Target, a cupin from Bacillota (possibly one domain of the protein): MVPLDREGGVFCQTYISDEVLPEAVIPGRKGDHTLCSAILYLISGACFSRMHRLPTEEIFHFYLGDPVEMLQLYPDGTGKVVRMGQDILHGEELQLTVPRGTWQGTRLVPGGQWALLGTSMAPGMEFHDYEDGDQELLIKQYPQFRDLLEHLAGGPIYES

Starting nanobody: QVKLEESGGGLVQAGGSLRLSCAASGSTSSIAAMGWFRQAPGKEREFVADIDYPKDRAYYADSVKGRFTIYRDNYKNTVYLQMNSLKPEDTAVYYCNAFDGSRMRKYWGQGTQVTVSS

The two are predicted to dock like this:
Amino acid sequence: MVPLDREGGVFCQTYISDEVLPEAVIPGRKGDHTLCSAILYLISGACFSRMHRLPTEEIFHFYLGDPVEMLQLYPDGTGKVVRMGQDILHGEELQLTVPRGTWQGTRLVPGGQWALLGTSMAPGMEFHDYEDGDQELLIKQYPQFRDLLEHLAGGPIYES
Amino acid sequence: QVKLEESGGGLVQAGGSLRLSCAASGSTSSIAAMGWFRQAPGKEREFVADIDYPKDRAYYADSVKGRFTIYRDNYKNTVYLQMNSLKPEDTAVYYCNAFDGSRMRKYWGQGTQVTVSS
Repeated sequence: MVPLDREGGVFCQTYISDEVLPEAVIPGRKGDHTLCSAILYLISGACFSRMHRLPTEEIFHFYLGDPVEMLQLYPDGTGKVVRMGQDILHGEELQLTVPRGTWQGTRLVPGGQWALLGTSMAPGMEFHDYEDGDQELLIKQYPQFRDLLEHLAGGPIYES
Repeated sequence: QVKLEESGGGLVQAGGSLRLSCAASGSTSSIAAMGWFRQAPGKEREFVADIDYPKDRAYYADSVKGRFTIYRDNYKNTVYLQMNSLKPEDTAVYYCNAFDGSRMRKYWGQGTQVTVSS
């Protein structure tokens, strides 16, 4: 596990395949990629997963803790908020997929203290795939989600 | 915050070589990868190469494989891009980036111009 600090969550890559897919067979992705990868991701305190986009779909798993909410913004200008947690009888999801090319951001439902999630990607996530969301541009494209975007696409997760 | 400073750009003839450098400073302890993107006029910024920490696994776009090599300095948060066999289509502004694993975001340098003349 990457060391925790008081300002937020951390991720740990728990699996990275040693098999490699060449760029030529994975259209829409640049550079060779591992066959698949998985992480554990802890969200605690005021920490959150900032709005970002990946060219590969990502499967999320809720493992433990307080529920989280994820904002997904689609290329057609629509979006939705999905709640993940263990209360499956009241609309919380244990597992969901973020489609490729979807802007995504995740935070604790207000009042929560921590959540432990996992994610899997195939092909594996490479750091150069990661595209940060710009707050002003996202609010312009998705004005119906302005309040959430002011939280999820704001400045750095940690105040220095 | 992470601050990135590029150097080493310039004008070079086709077939020549350049070495770009990018030094990271500030809150660098959680950097998980450093690398290079480039942007030619009228085109979108595109991936060139990066190196993942701590095993220093390097990744390259197909357009530069065999010609460019990325590596880092073990004692500094500095990454280098050795660019050999340069072609006019390599002309672009080259941007250093770093991925901060604890903040889950990228930081970008200001860019350095590389111009390859025929």

The site centers on the target's helical Phe127 and His128, flanked by Glu126, Tyr130 and Phe11. Numbering runs sequentially along each chain rather than by an antibody scheme. All structures, and all verdicts on binding, come from computation rather than measurement.

## Variant 1: position 106

In the binder's CDR3, Lys106 hydrogen-bonds to the backbone of target His128 and Tyr130. What follows from swapping lysine 106 to tyrosine?

Result: The variant is predicted to bind far worse, with no reliable pose. A rigid ring probably cannot reach those backbone oxygens as lysine's flexible amine does.

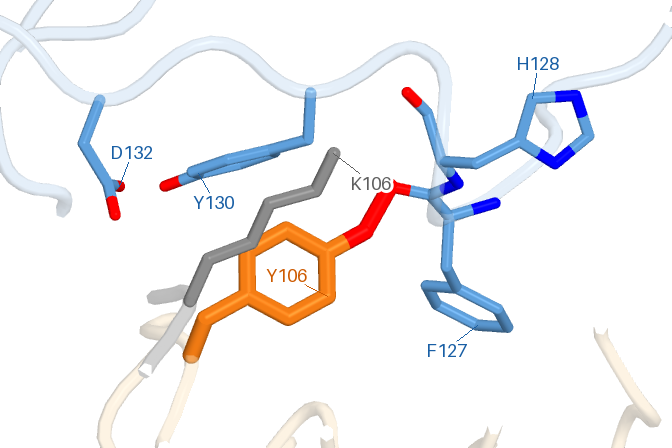
Lysine 106 to tyrosine near His128 and Tyr130, with the old side chain gray, the new one orange and target residues blue. Throughout, dashed lines are the polar contacts of just the one model drawn; the discussion ignores those that don't recur across predictions.

## Variant 2: position 99

CDR3's Phe99 rests against target Phe127 and Tyr130. How does phenylalanine 99 to valine fare?

Result: Affinity is expected to fall sharply, and no convincing complex forms. Valine is likely too small to fill this aromatic cluster.

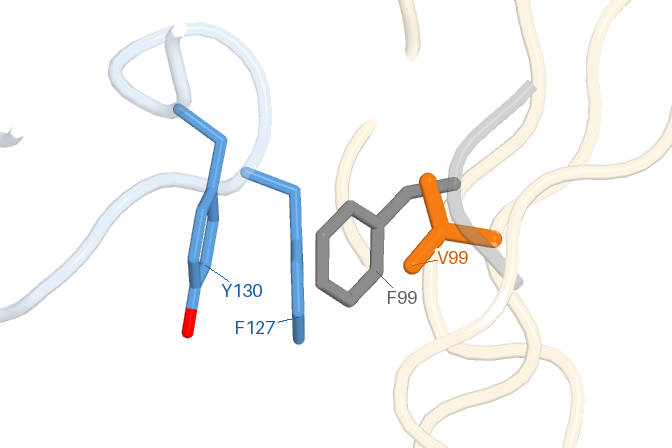
Phenylalanine 99 to valine beside target Phe127 and Tyr130.

## Variant 3: position 102

Ser102 in CDR3 grazes target Gly9. What does serine 102 to asparagine do?

Result: Predicted binding is essentially unchanged. Asn102 makes a backbone hydrogen bond with Gly9 and binder Phe99 reaches target Phe11, apparently for little benefit.

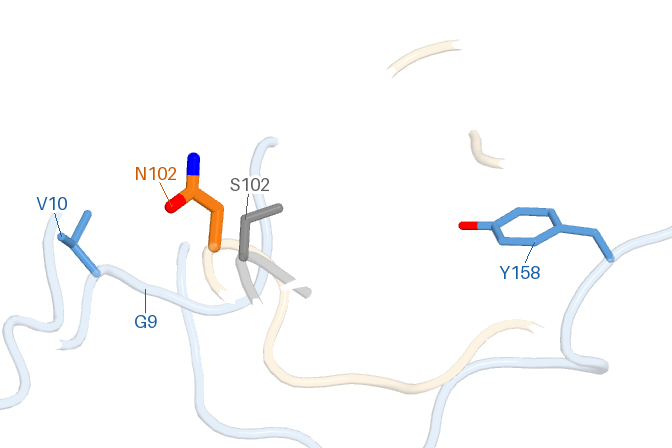
Serine 102 to asparagine near target Gly9.

## Variant 4: position 52

CDR2's Asp52 touches target Phe127 and lies near the similarly charged Glu126. What about aspartate 52 to serine?

Result: This is expected to be a weaker binder, and its placement is uncertain. Aspartate seems to supply something that outweighs any repulsion.

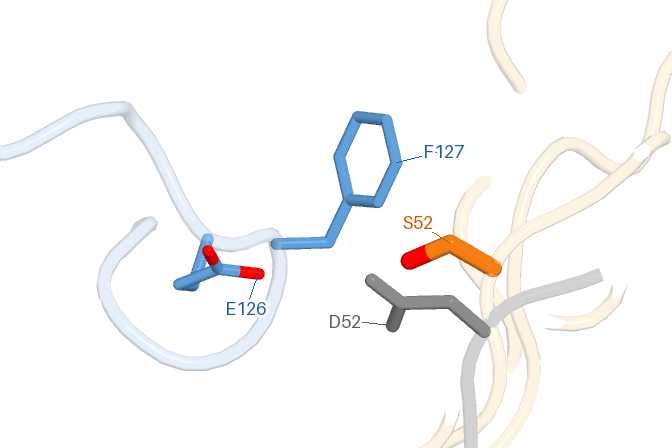
Aspartate 52 to serine beside target Glu126 and Phe127.

## Variant 5: position 101

Gly101 in CDR3 brushes target Phe11. How does glycine 101 to lysine compare?

Result: The prediction comes out level. Lys101 leans on Phe11 and binder Arg103 pairs with target Glu7, but binder Met104 leaves Tyr130's side chain, perhaps cancelling the gains.

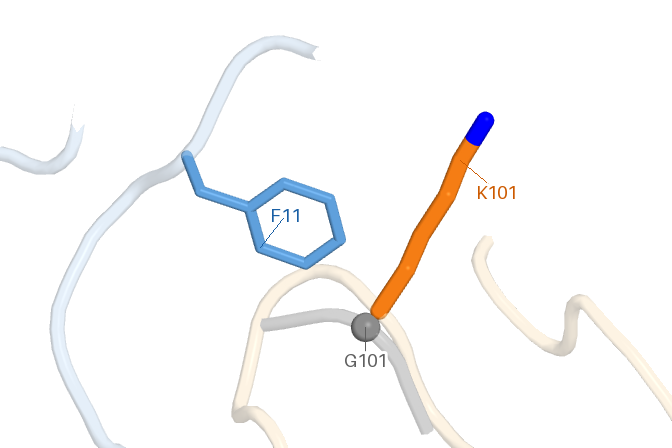
Glycine 101 to lysine beside target Phe11.

## Variant 6: position 55

CDR2's Lys55 has no lasting contact with the target. What comes of lysine 55 to arginine?

Result: It is predicted to bind far better and becomes the current lead. Arg55 lies against target Ile16, though binder Asp50 loses its bond to the His128 backbone. Arginine's longer reach and flat end plausibly suit that strand surface.

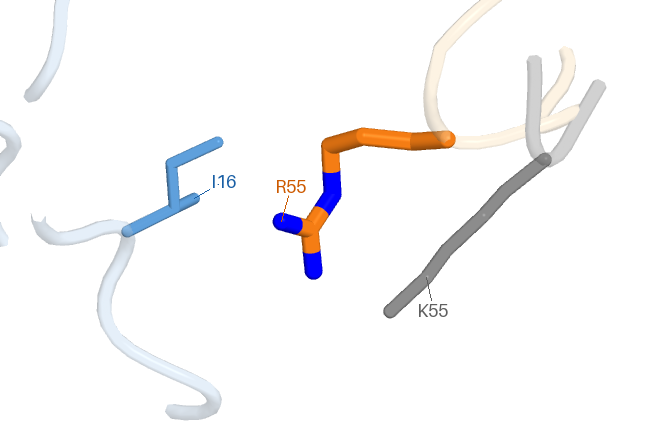
Lysine 55 to arginine beside target Ile16.

## Variant 7: position 102

In the current lead, Ser102 touches target Leu4. How does serine 102 to aspartate do?

Result: The swap is expected to enhance affinity and is kept. Asp102 bonds backbone to backbone with target Gly9, while binder Met104 trades packing on Tyr130 for Gly8 and Tyr41. Asparagine made the same bond in an earlier design without benefit, so the negative charge may matter.

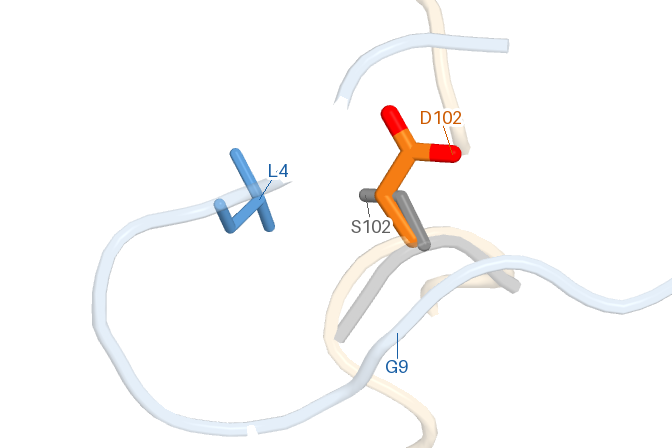
Serine 102 to aspartate near target Leu4 and Gly9.

## Variant 8: positions 32, 104 and 107

CDR1's Ala32 touches target Phe127. In CDR3, Met104 lies against target Gly8, Phe11 and Tyr41, while Tyr107 has no steady partner. What happens with alanine 32 to leucine, methionine 104 to glutamine and tyrosine 107 to tryptophan?

Result: The trio comes out ahead in the prediction and is carried forward. Leu32 spans Phe11 and Phe127, Gln104 hydrogen-bonds to Tyr41 and the Gly9 backbone, and Trp107 remains unengaged. Binder Asp102 gains a salt bridge with target Arg6. Added packing and polar bonds may both help, but the credit cannot be divided.

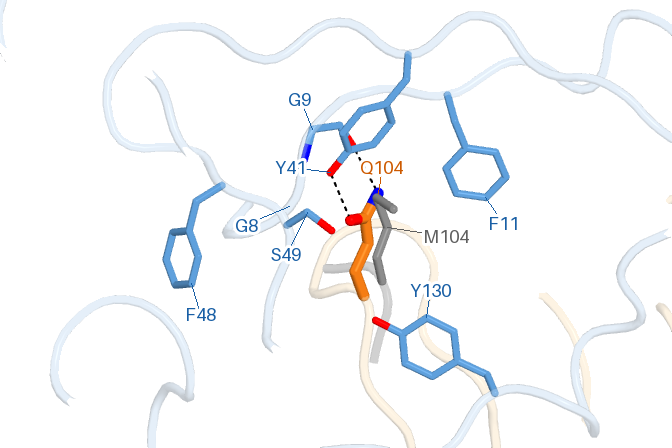
Methionine 104 to glutamine among target Gly8, Gly9, Phe11 and Tyr41.

## Variant 9: position 32

Leu32 now touches both target Phe11 and Phe127. What is the effect of leucine 32 to valine?

Result: A much weaker binder is expected. Val32 keeps only Phe127, and binder Asp102 loses its backbone bonds to target Glu7 and Gly8 while forming others. Valine appears too short to bridge the rings.

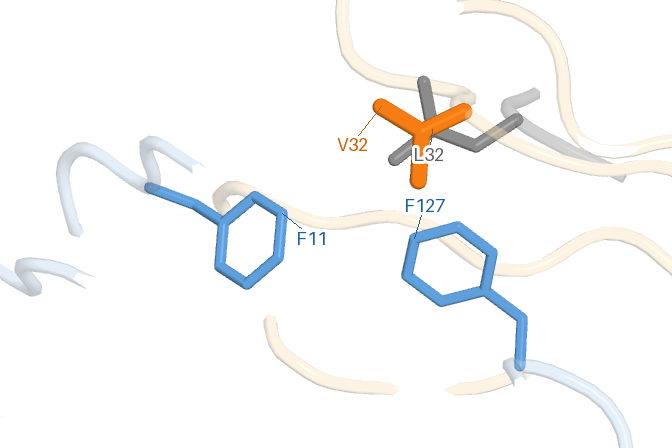
Leucine 32 to valine near target Phe11 and Phe127.

## Variant 10: positions 32, 102 and 105

Leu32 bridges those rings, Asp102 pairs with target Arg6, and CDR3's Arg105 lies against the positive target Arg50. How do leucine 32 to lysine, aspartate 102 to asparagine and arginine 105 to tyrosine fare together?

Result: They are predicted to bind far worse. Lys32 misses Phe11, Asn102 gives up the salt bridge, and Tyr105 meets target Pro156. The losses probably exceed any relief from repulsion, though no swap is isolated.

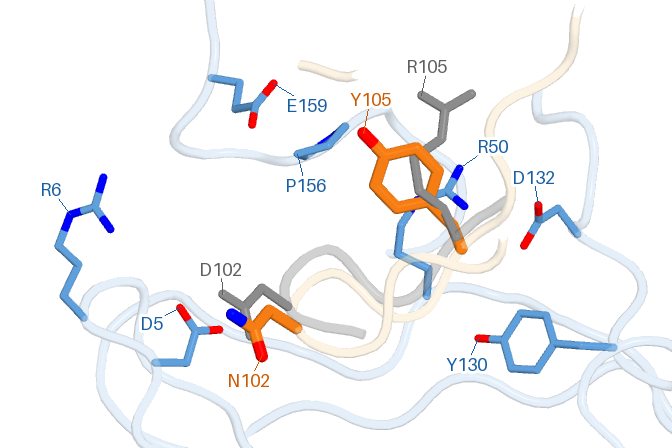
Aspartate 102 to asparagine and arginine 105 to tyrosine near target Arg6, Arg50 and Pro156.

## Variant 11: positions 59, 99 and 102

CDR2's Tyr59 hydrogen-bonds to target Glu126 and touches His128. Phe99 sits in the aromatic cluster, and Asp102 holds target Arg6. What about tyrosine 59 to histidine, phenylalanine 99 to isoleucine and aspartate 102 to glutamate?

Result: The variant falls far behind in the prediction, with no dependable pose. Losing the ring at 99 is a suspect, given variant 2, but any of the swaps could contribute.

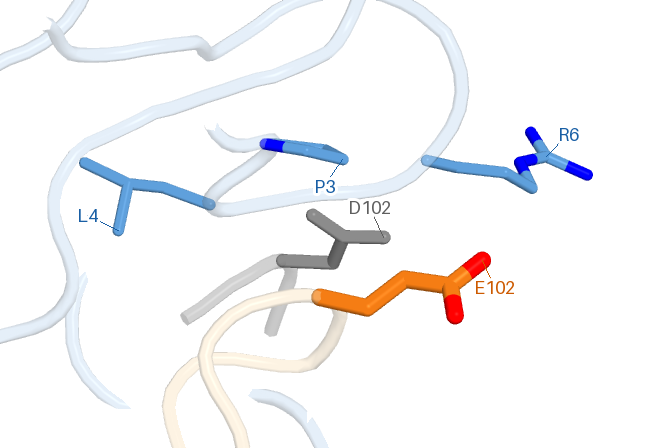
Aspartate 102 to glutamate near target Leu4 and Arg6.

## Variant 12: position 50

CDR2's Asp50 sits against target His128 and hydrogen-bonds to it. What does aspartate 50 to methionine do?

Result: It is expected to reduce affinity greatly, and no credible pose emerges. The histidine likely needs a compact polar partner here.

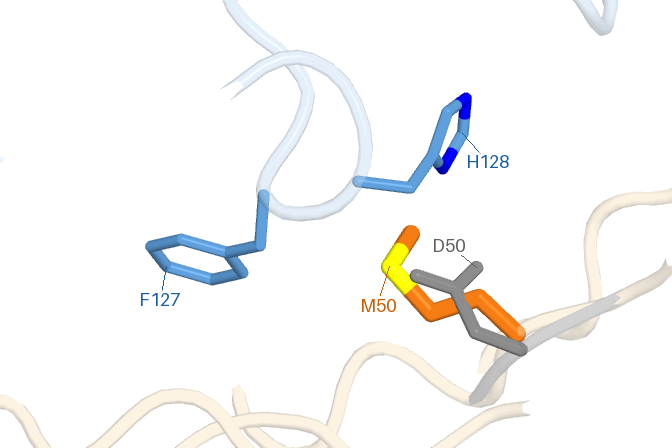
Aspartate 50 to methionine beside target Phe127 and His128, with the variant laid onto the earlier design's pose.

## Variant 13: positions 99, 103 and 105

Phe99 contacts target Phe127 and Tyr130, CDR3's Arg103 pairs with Asp5, and Arg105 touches Arg50. What follows from phenylalanine 99 to leucine, arginine 103 to histidine and arginine 105 to serine?

Result: Predicted binding is far worse, and the complex cannot be placed reliably. Removing both a ring and a salt-bridging arginine may be responsible, but their effects are inseparable here.

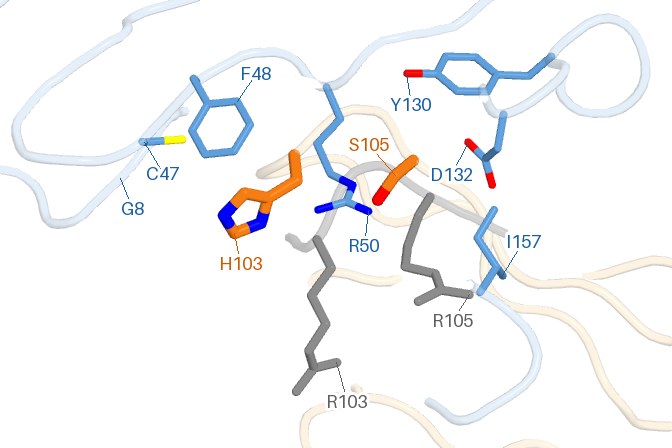
Arginine 103 to histidine and arginine 105 to serine near target Gly8, Arg50 and Asp132.

## Variant 14: position 59

Tyr59 engages target Glu126 and His128. How does tyrosine 59 to tryptophan compare?

Result: Affinity is expected to stay about the same, so tyrosine remains. Trp59 preserves both contacts, including the hydrogen bond, and adds target Asp32, His33 and Thr34. Either aromatic donor seems adequate.

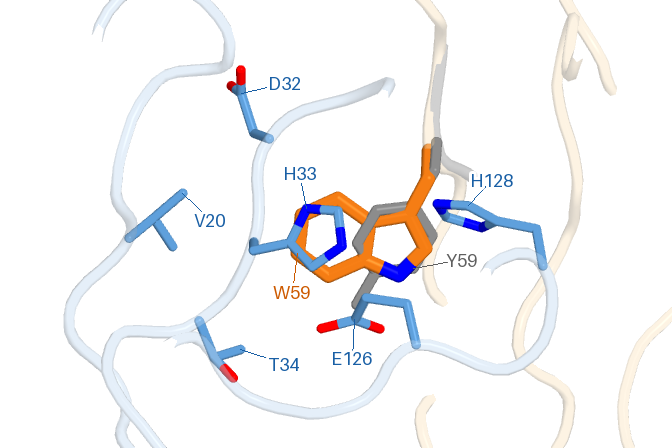
Tyrosine 59 to tryptophan among target Asp32, His33, Thr34, Glu126 and His128.

## Variant 15: positions 32, 54 and 99

Leu32 and Phe99 both press on target Phe127, which CDR2's Pro54 only skims. What comes of leucine 32 to methionine, proline 54 to leucine and phenylalanine 99 to tyrosine?

Result: The combination is predicted to bind worse. Met32 and Tyr99 retain their predecessors' partners and Leu54 meets Phe127, but binder Asp102 loses packing on target Arg6 and its Glu7 bond. The contacts do not identify a culprit.

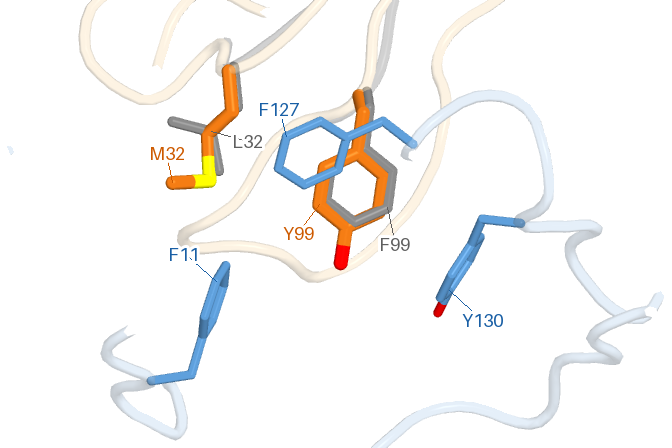
Phenylalanine 99 to tyrosine and leucine 32 to methionine around target Phe11, Phe127 and Tyr130.

## Variant 16: positions 52, 99 and 101

Asp52 and Phe99 touch target Phe127, while Gly101 grazes Arg6 and Phe11. What about aspartate 52 to asparagine, phenylalanine 99 to tryptophan and glycine 101 to arginine?

Result: This is expected to be a far weaker binder. Trp99 and Arg101 reach Phe11 as Leu32 loses it, and Arg101 brings positive charge near Arg6. Binder Arg55 loses target Ile16 and a salt bridge it makes with Glu126 in the current lead. Crowding and repulsion may both contribute.

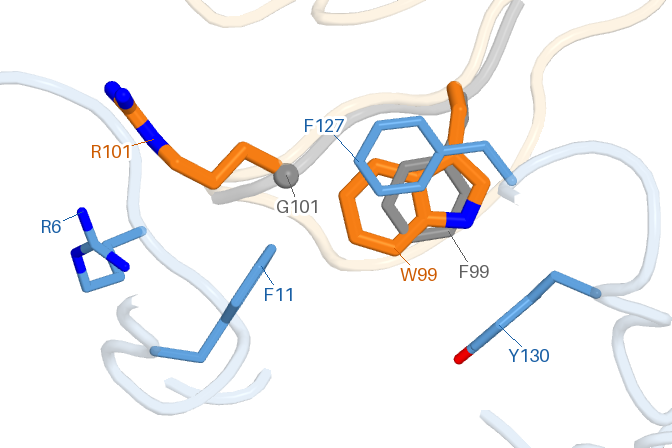
Phenylalanine 99 to tryptophan and glycine 101 to arginine near target Arg6, Phe11 and Phe127.

## Variant 17: position 52

Asp52 touches target Phe127, close to Glu126. What does aspartate 52 to asparagine do alone?

Result: It comes out behind in the prediction. Asn52 scarcely reaches either residue, and Arg55 again loses both partners. Since serine also lost ground before Arg55 was present, the carboxylate may help organize CDR2 generally.

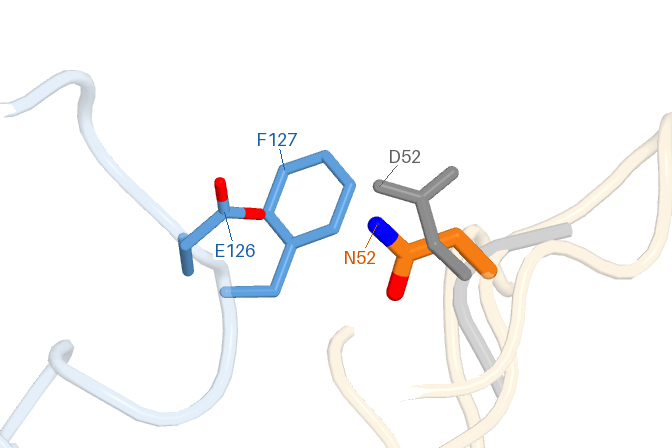
Aspartate 52 to asparagine beside target Glu126 and Phe127.

## Variant 18: position 107

Trp107 makes no consistent target contact. How does tryptophan 107 to lysine fare?

Result: Predicted affinity holds steady, and tryptophan stays. Lys107 forms a salt bridge with target Glu159, perhaps too exposed to water to add much.

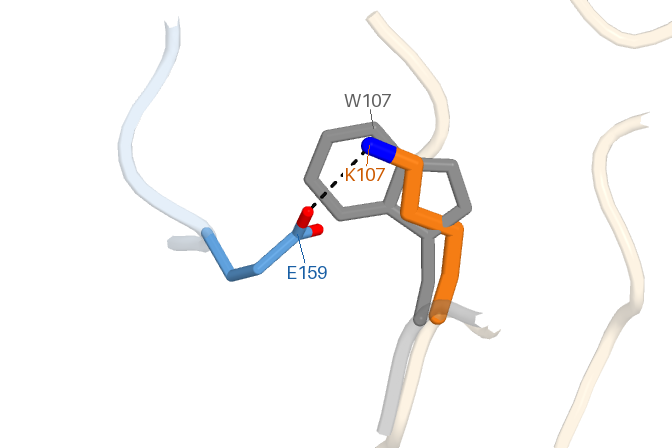
Tryptophan 107 to lysine near target Glu159.

## The best design

Variant 8 is the overall best, predicted to bind far better than the start. It carries Leu32, Arg55, Asp102, Gln104 and Trp107.

Its sequence: QVKLEESGGGLVQAGGSLRLSCAASGSTSSILAMGWFRQAPGKEREFVADIDYPRDRAYYADSVKGRFTIYRDNYKNTVYLQMNSLKPEDTAVYYCNAFDGDRQRKWWGQGTQVTVSS

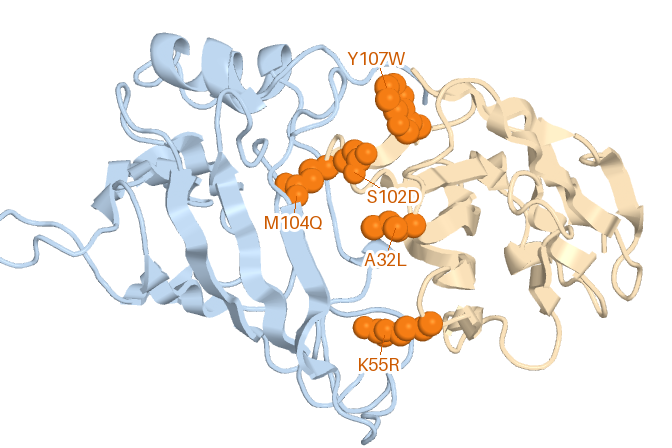
The final complex, with the target pale blue, the binder pale orange and side chains that differ from the start as orange spheres.

## What this target wants

The predictions favor hydrophobic packing around target Phe127: binder Phe99 toward Tyr130, and a leucine at 32 long enough to reach Phe11. Around target His128 and Glu126, they favor binder Asp50, Lys106 and an aromatic hydrogen-bond donor at 59. Arginine at 55, reaching target Ile16, brings the largest predicted gain and appears to rely on Asp52.

Toward the target's N-terminal loop, they favor Asp102 opposite Arg6, with Gln104 bonding to Tyr41 as part of a successful combination. Position 107 looks tolerant.

They argue against shrinking 32 or 99 to valine, putting tyrosine at 106 or methionine at 50, and neutralizing Asp52 merely because it sits near another acid.